Mutations in a minibinder against RimM

The target was ribosome maturation factor RimM, with the sequence: MTQEETFYIGYITKTKGLKGEVQLFFEYDEPGLLDLDVVFAAINGKMVPFFVSSYKLQNNNTGNFYFDDIDHIDKAQPLVKKKIYLPLTKMPDRSDEDFHYNDLKGFMVSDENKGELGEIIEVNEYPQQFVATVLYKGTEIMFPLNEDMIVEIDEEEETLLVDLPEGLLDIYLSN

The starting design was a 66-residue minibinder: SRREERRMRIQLLVYGRLFELFAKEGWSEEELVAELKRIAREEDFDYEAALEFIRRMVERARRRQQ

The predicted pose of the binder on its target:
């Protein structure tokens, strides 16, 4: 599995105090853009959600976190060294983009591996990100619009070439 | 292992799909559970964990509506 198929943001370095606080070291370069309401830890071969009750980002690429139900060091200690992830749909919008993503409505989308997917029927703006919707074989397929997904935009031909993560289409097409 | 990595990747994609449905106006718990059941027909993931995630998200959304 490659980095392009997951959204890894960092790992838990240590506990802080006795009441369940942990320190997360961010390997994502702009932690302030992340929606950290819920994060996911890879634990014993499972992707486990942790609901954030409060957090504070620091200057040194770290943040201090409290999670729901993690209210004592004994519960926090097992999280040390766990890798932390977000789903791809939570990837932040690259707001320094000169091209406006809303202009992609109507473009024909093709995937490097799956071929032609169809026309973008809608572009939705969420906080810090844009998401395209394509109707593929009767099913609405959603993917974020960012430079990691987009391989090429051809404005003259009104086409968009993407490289979607393995399994994304399968999730939507599991009929 | 590769099997574990695949299962974790699929699990994260399932959570991502649920977030997308939650972001839509007019989401309903029934729609979220129905989507989860649909995915479960074809994919191997922790269904019970995803169902609990829906429950937790619904509960948090209710608190924000005051």
């Amino acid at each position: 599995m490659t980095q392009e198929e997951t959204f890894y943001i960092g790992y838990i370095t240590k506990t802080k105090g006795l009441k369940g606080e942990v320190q997360l070291f961010f390997e994502y370069d702009e932690p302030g853009l992340l929606d950290l309401d819920v994060v996911f830890a890879a634990i014993n071969g499972k992707m486990v959600p942790f609901f954030v009750s409060s957090y504070k980002l620091q200057n040194n690429n770290t943040g201090n976190f409290y999670f729901d139900d993690i209210d004592h060091i004994d519960k926090a200690q097992p999280l040390v060294k766990k890798k932390i992830y977000l789903p791809l749909t939570k990837m932040p919008d690259r707001s320094d983009e000169d091209f406006h993503y809303n202009d992609l409505k109507g473009f024909m989308v093709s995937d490097e591996n799956k071929g032609e997917l169809g026309e973008i029927i809608e572009v939705n703006e969420y906080p810090q990100q844009f998401v395209a919707t394509v109707l593929y074989k009767g099913t609405e397929i959603m993917f974020p619009l960012n430079e990691d997904m987009i391989v090429e935009i051809d404005e003259e031909e009104e086409t968009l070439l993407v490289d979607l993560p393995e399994g994304l289409l399968d999730i939507y097409l599991s009929n | 292992s590769r099997r574990e990595e695949r299962r974790m990747r699929i699990q994260l994609l399932v959570y991502g799909r649920l977030f997308e449905l939650f972001a839509k106006e007019g989401w309903s718990e029934e729609e979220l559970v129905a989507e989860l059941k649909r995915i479960a027909r074809e994919e191997d993931f922790d269904y019970e964990a995803a169902l609990e995630f829906i429950r937790r998200m619904v509960e948090r959304a209710r608190r924000r509506q005051q």

All structures and effects on binding described here were predicted by computer rather than measured.

The first mutant combined M8->W in the binder's first helix with D46->E in a loop. M8 had rested against target G45, K46 and M47, while D46 only grazed target K46. The pair was predicted to impair binding and was dropped. W8 kept the methionine's partners and reached target Y85, and E46 remained marginal, but the binder shifted on the target. The bulky ring may have forced that shift, although neither mutation was tested alone.

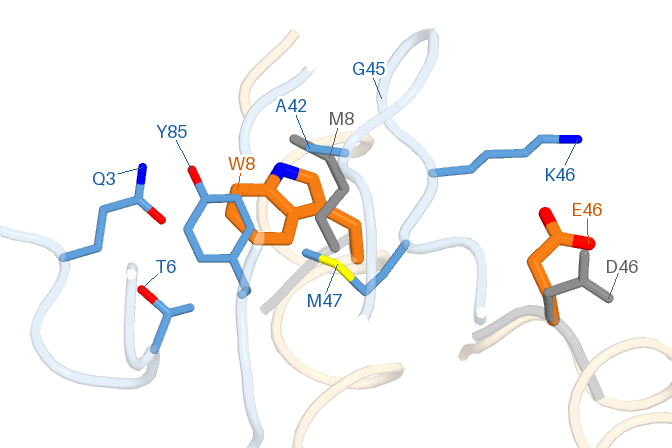
M8->W and D46->E near target G45, K46, M47 and Y85, with old side chains gray, new ones orange and target residues blue. Only one of the repeated predictions is pictured each time, with dashes for its possible hydrogen bonds; the description keeps to bonds found in a majority of the models.

Q11->M replaced a first-helix glutamine that lay against target M47. Predicted affinity was far lower than for the starting design, and the mutant could not be placed reliably on the target. Methionine is similar in length but lacks the amide, so polarity may have mattered here.

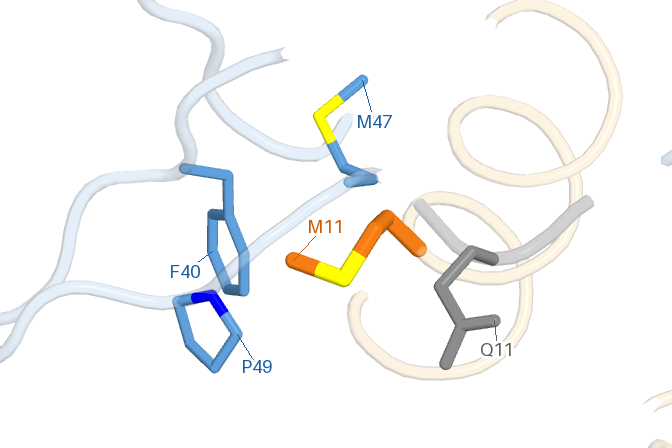
Q11->M, overlaid on the earlier design's pose, near target F40, M47 and P49.

M8->E and D46->T altered the methionine lying along target G45 to M47 and the aspartate at the fringe of target K46. Together they were predicted to be very harmful and were discarded. No dependable binding geometry emerged. A charge in place of methionine may have spoiled nonpolar packing, but the loop mutation could also have contributed.

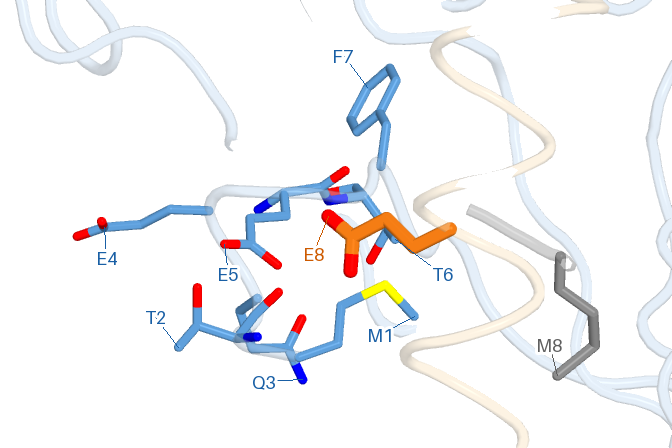
M8->E, overlaid on the earlier design's pose, with target residues M1 to F7.

E20->D shortened an acidic side chain in the first helix. The glutamate had touched target T89 and M142 and formed a hydrogen bond with target Y172. This mutant was predicted to bind better and became the best design so far. D20 gave up M142 and Y172 and hydrogen-bonded to T89. Binder Y15 gained packing and a backbone hydrogen bond at target M47, while binder F19 lost target F40 and P87, and binder R56 lost its salt bridge to target D68. Binder K24 also came close to target K90. The shorter acid probably suited T89 and allowed a better overall seating of the helix.

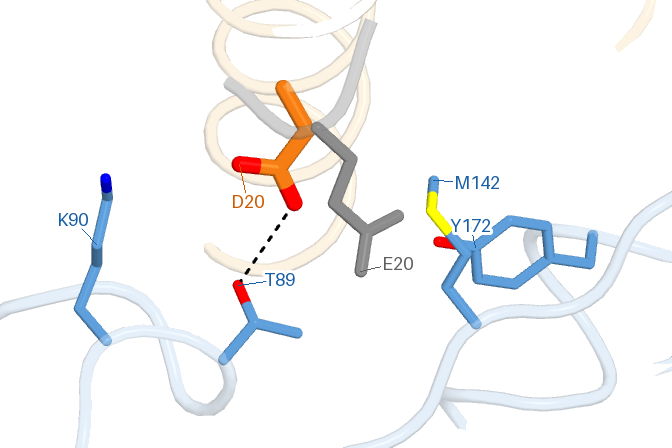
E20->D with target T89, K90, M142 and Y172.

With D20 in place, R17->L in the first helix was paired with R64->L in the third. R17 by then had no lasting target contact, whereas R64 formed a salt bridge with target D37. Predicted binding was greatly reduced, and both arginines were retained. In the mutant the binder moved, L17 met target M1, and L64 found no stable partner. Binder E4, F19 and D20 lost their contacts with target G45, K90 and T89, respectively. The missing salt bridge was a plausible cause, though not an isolated one.

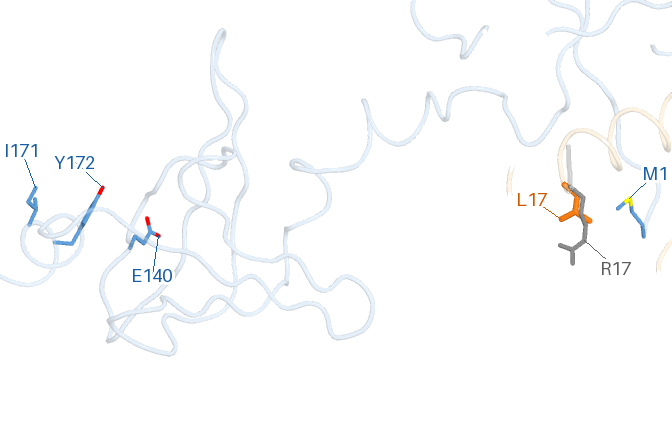
R17->L with target M1, E140, I171 and Y172.

R56->A removed most of a third-helix side chain that leaned on target F51. The mutation was predicted to impair binding severely and was rejected. The complex could no longer be modelled with confidence. Arginine's long side chain can cover an aromatic ring, and alanine was probably too small to do so.

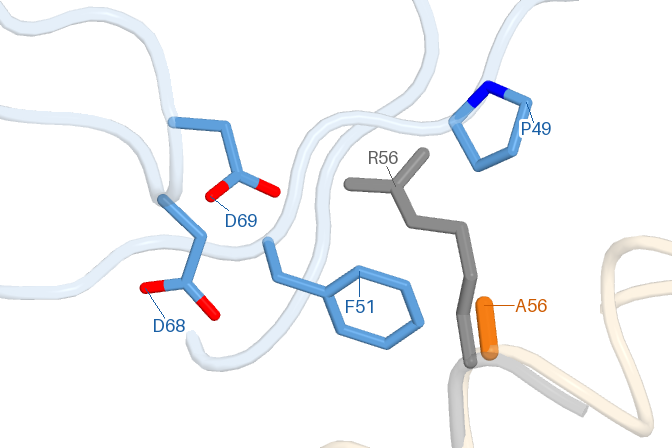
R56->A with target P49, F51, D68 and D69.

In the second helix, R38->E reversed the charge of a residue that had no persistent target contact in the best design so far. The mutant was predicted to bind much worse and was set aside. E38 also lacked a regular partner. Binder R56 gained a hydrogen bond to the backbone of target P49, and binder D20 lost its bond to target T89. Direct contacts at position 38 did not explain the result, which may have reflected the binder's overall charge or fold.

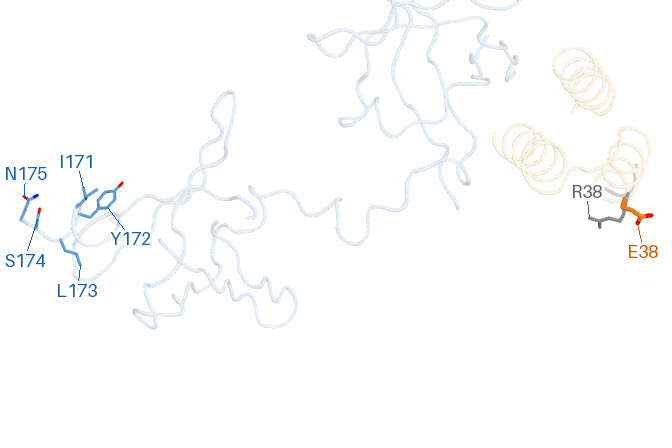
R38->E with target residues I171 to N175.

Q11->E and D46->L changed the glutamine beside target M47 and the loop aspartate, which now formed a salt bridge with target K46. Predicted affinity was much lower, so neither was kept. No convincing bound arrangement was found. Leucine could not preserve the salt bridge and glutamate put a charge beside a nonpolar side chain, so either might have been costly.

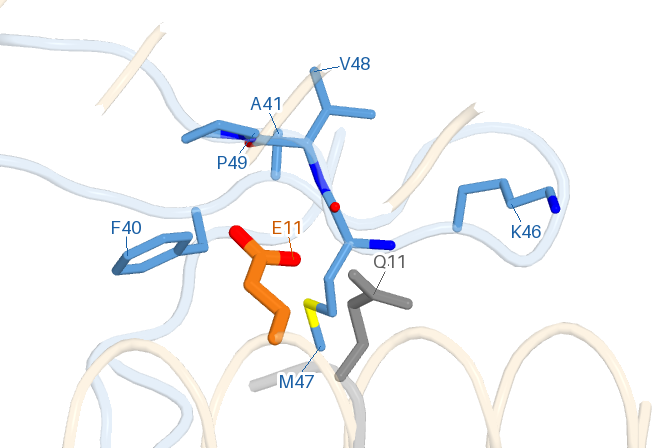
Q11->E, overlaid on the earlier design's pose, near target F40, K46, M47 and P49.

R64->W exchanged the arginine paired with target D37 for a large aromatic residue. It was predicted to be very harmful, and R64 stayed. The mutant had no well-defined position on the target. Like the earlier leucine, tryptophan offered no positive charge to D37, which suggested that this end of the third helix relied on the ion pair.

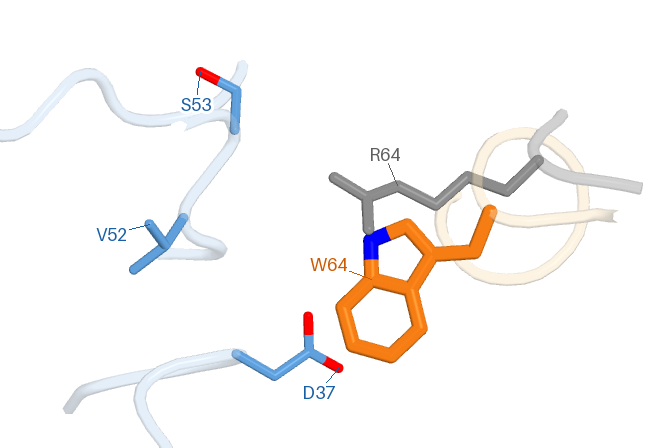
R64->W, overlaid on the earlier design's pose, near target D37, V52 and S53.

R17->L was then made alone, replacing the first-helix arginine that lacked a consistent target partner. Predicted binding was again greatly reduced, with no trustworthy placement of the binder, and the mutation was dropped. The contacts gave no explanation, though an exposed leucine might have favored competing orientations. The outcome of the earlier double mutant therefore could not be blamed on R64->L alone.

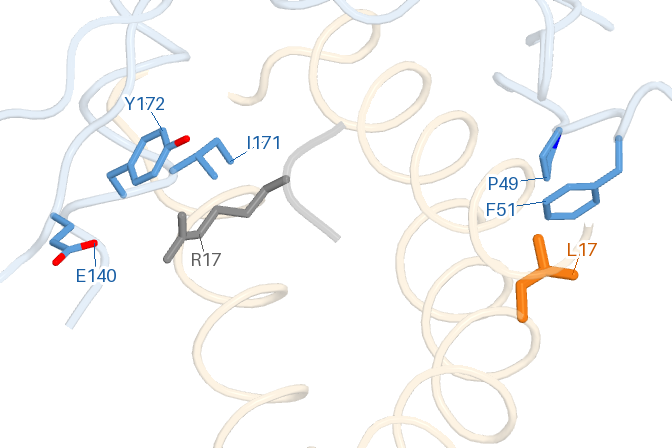
R17->L, overlaid on the earlier design's pose, with target P49, F51, E140, I171 and Y172.

Q11->N kept the amide of the residue touching target M47 but shortened it by one carbon. This mutant was predicted to bind far worse and was not carried forward. Its binding geometry was uncertain. Taken with Q11->M, the result suggested that position 11 needed both reach and a polar tip.

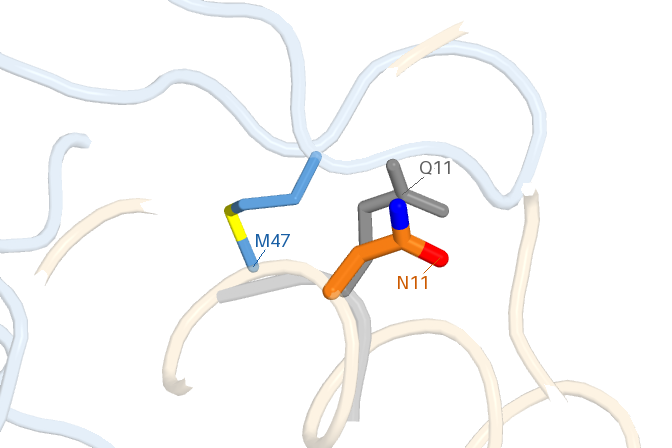
Q11->N beside target M47.

R56->Q put a shorter, neutral side chain where arginine had lain against target F51. It was predicted to impair binding strongly and was rejected. Q56 still touched F51, and binder R63 gained a salt bridge with target D68, but binder R64 lost its bridge to target D37. Since both alanine and glutamine fared poorly, arginine's length, or its charge near this acidic patch, probably mattered.

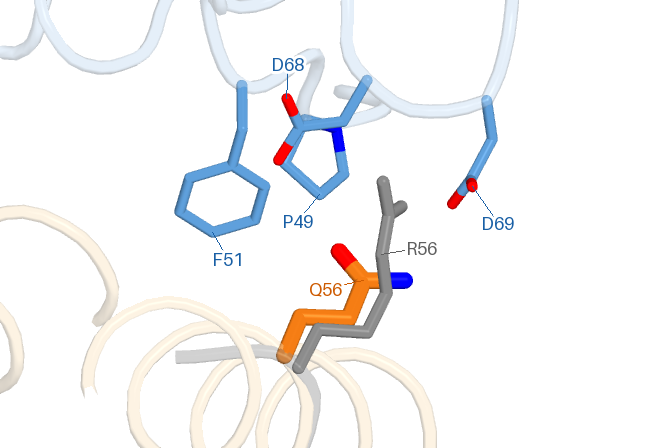
R56->Q with target P49, F51, D68 and D69.

K24->T replaced the first-helix lysine that sat near the like charge of target K90. Predicted affinity was higher, and this mutant, carrying D20 and T24, became the best design so far. T24 made no lasting contact with the target, while binder R63 gained a salt bridge with target D68. The likeliest benefit was relief of repulsion between the lysines, which required no new contact from threonine.

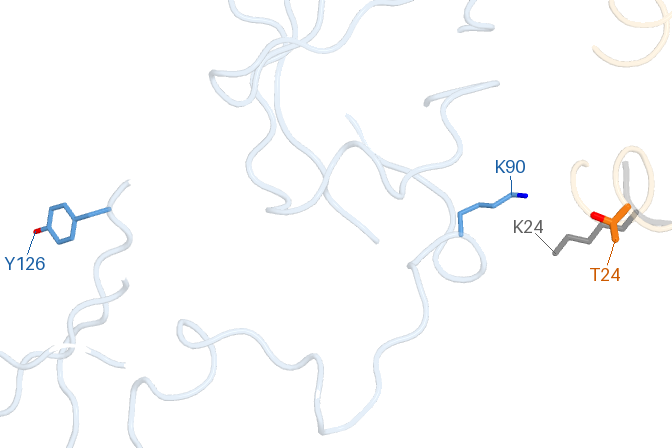
K24->T with target K90 and Y126.

On that background, M57->V altered a third-helix residue in contact with target F51. The mutation was predicted to be harmful, and M57 was kept. V57 still met F51, and binder M8 gained a contact with target A42, so no lost partner accounted for the result. Short, branched valine may have covered the ring less well, and it is generally less favorable in a helix.

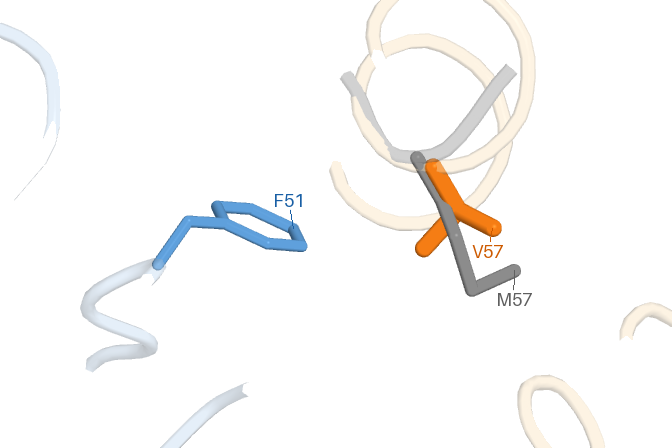
M57->V beside target F51.

Q11->E, this time by itself, turned the amide next to target M47 into an acid. Predicted binding was reduced, so glutamine remained. E11 hydrogen-bonded to the backbone of M47, but binder Y15 lost its own bond to that backbone. Binder R56 gained a salt bridge with target D69 as binder R63 lost one with target D68. The new interactions apparently did not repay those lost, or the cost of partly burying a charge.

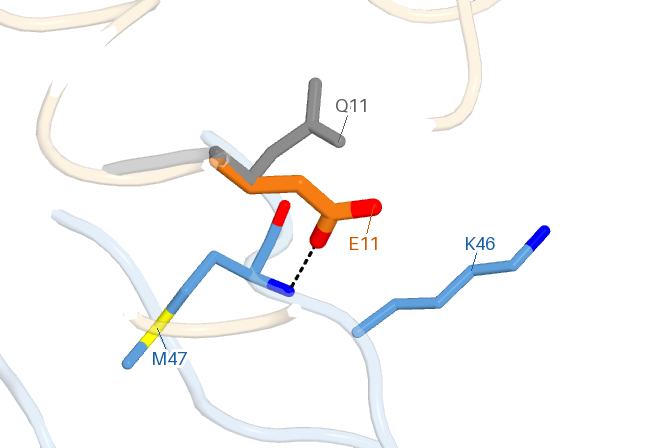
Q11->E with target K46 and M47.

F19->Y in the first helix was combined with F45->V in a loop. F19 had contacted target D37, V38 and K90, whereas F45 had no regular partner on the target. The pair was predicted to improve binding, and both mutations joined the best design so far. Y19 kept the ring's contacts and added a hydrogen bond to D37, while V45 stayed unengaged. Binder Q11 lost its packing on target M47, and binder Y15 and D20 lost their hydrogen bonds to target M47 and T89, respectively. The new hydroxyl was a plausible source of the gain, but an indirect effect of V45 could not be excluded.

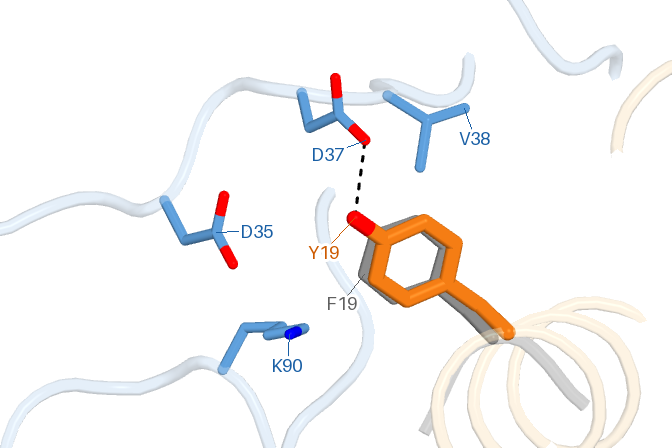
F19->Y with target D35, D37, V38 and K90.

M8->Q and L12->V changed adjacent turns of the first helix. M8 had lain along target G45, K46 and M47, and L12 had nestled among target T6, F40, M47, L86 and P87. The mutant was predicted to bind much worse and was discarded. No reliable complex was obtained. A more polar residue at 8 and a shorter one at 12 probably weakened nonpolar packing, though their shares were not separated.

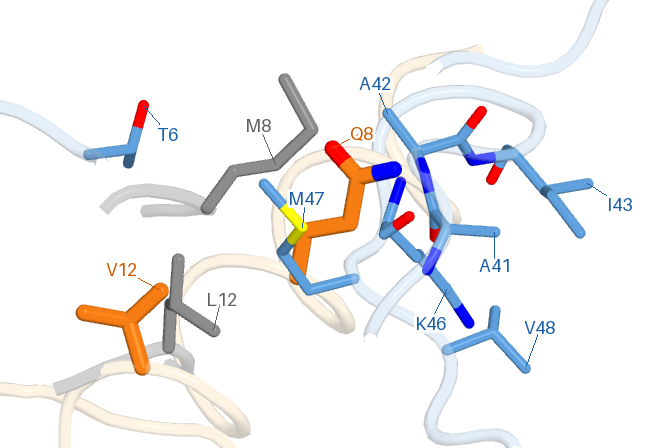
L12->V and M8->Q, overlaid on the earlier design's pose, near target T6, A42, K46 and M47.

The best design overall carried E20->D, K24->T, F19->Y and F45->V. It had a confidently modelled interface and was predicted to bind far better than the starting design. Its sequence was: SRREERRMRIQLLVYGRLYDLFATEGWSEEELVAELKRIAREEDVDYEAALEFIRRMVERARRRQQ

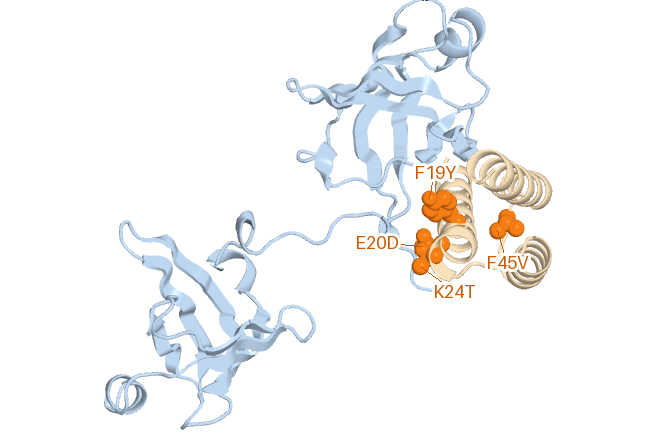
The whole final complex, with the target pale blue, the binder pale orange and side chains that differ from the start as orange spheres.

The predictions favored a binder whose first and third helices covered the target's nonpolar surface around F40, M47, P49 and F51. Binder M8, L12 and M57 supplied aliphatic packing, and Y15 and F53, which were never varied, supplied aromatic rings. Arginines suited the adjoining acidic region, with binder R56 against target F51, R60 pairing with target D37 and D68, and R64 with target D37. Along the first helix, the preferred residues were glutamine at 11, a tyrosine at 19 reaching target D37 (tested only alongside V45), a short acid at 20 that finally paired with target K90, and a neutral residue at 24.

The predictions disfavored a positive charge near target K90, replacement of binder R56 or R64, and valine at 57. Bulky or polar residues at 8 and valine at 12 also fared poorly, though only combinations were tested. Binder R17 and R38 were best retained, even without lasting target contacts of their own.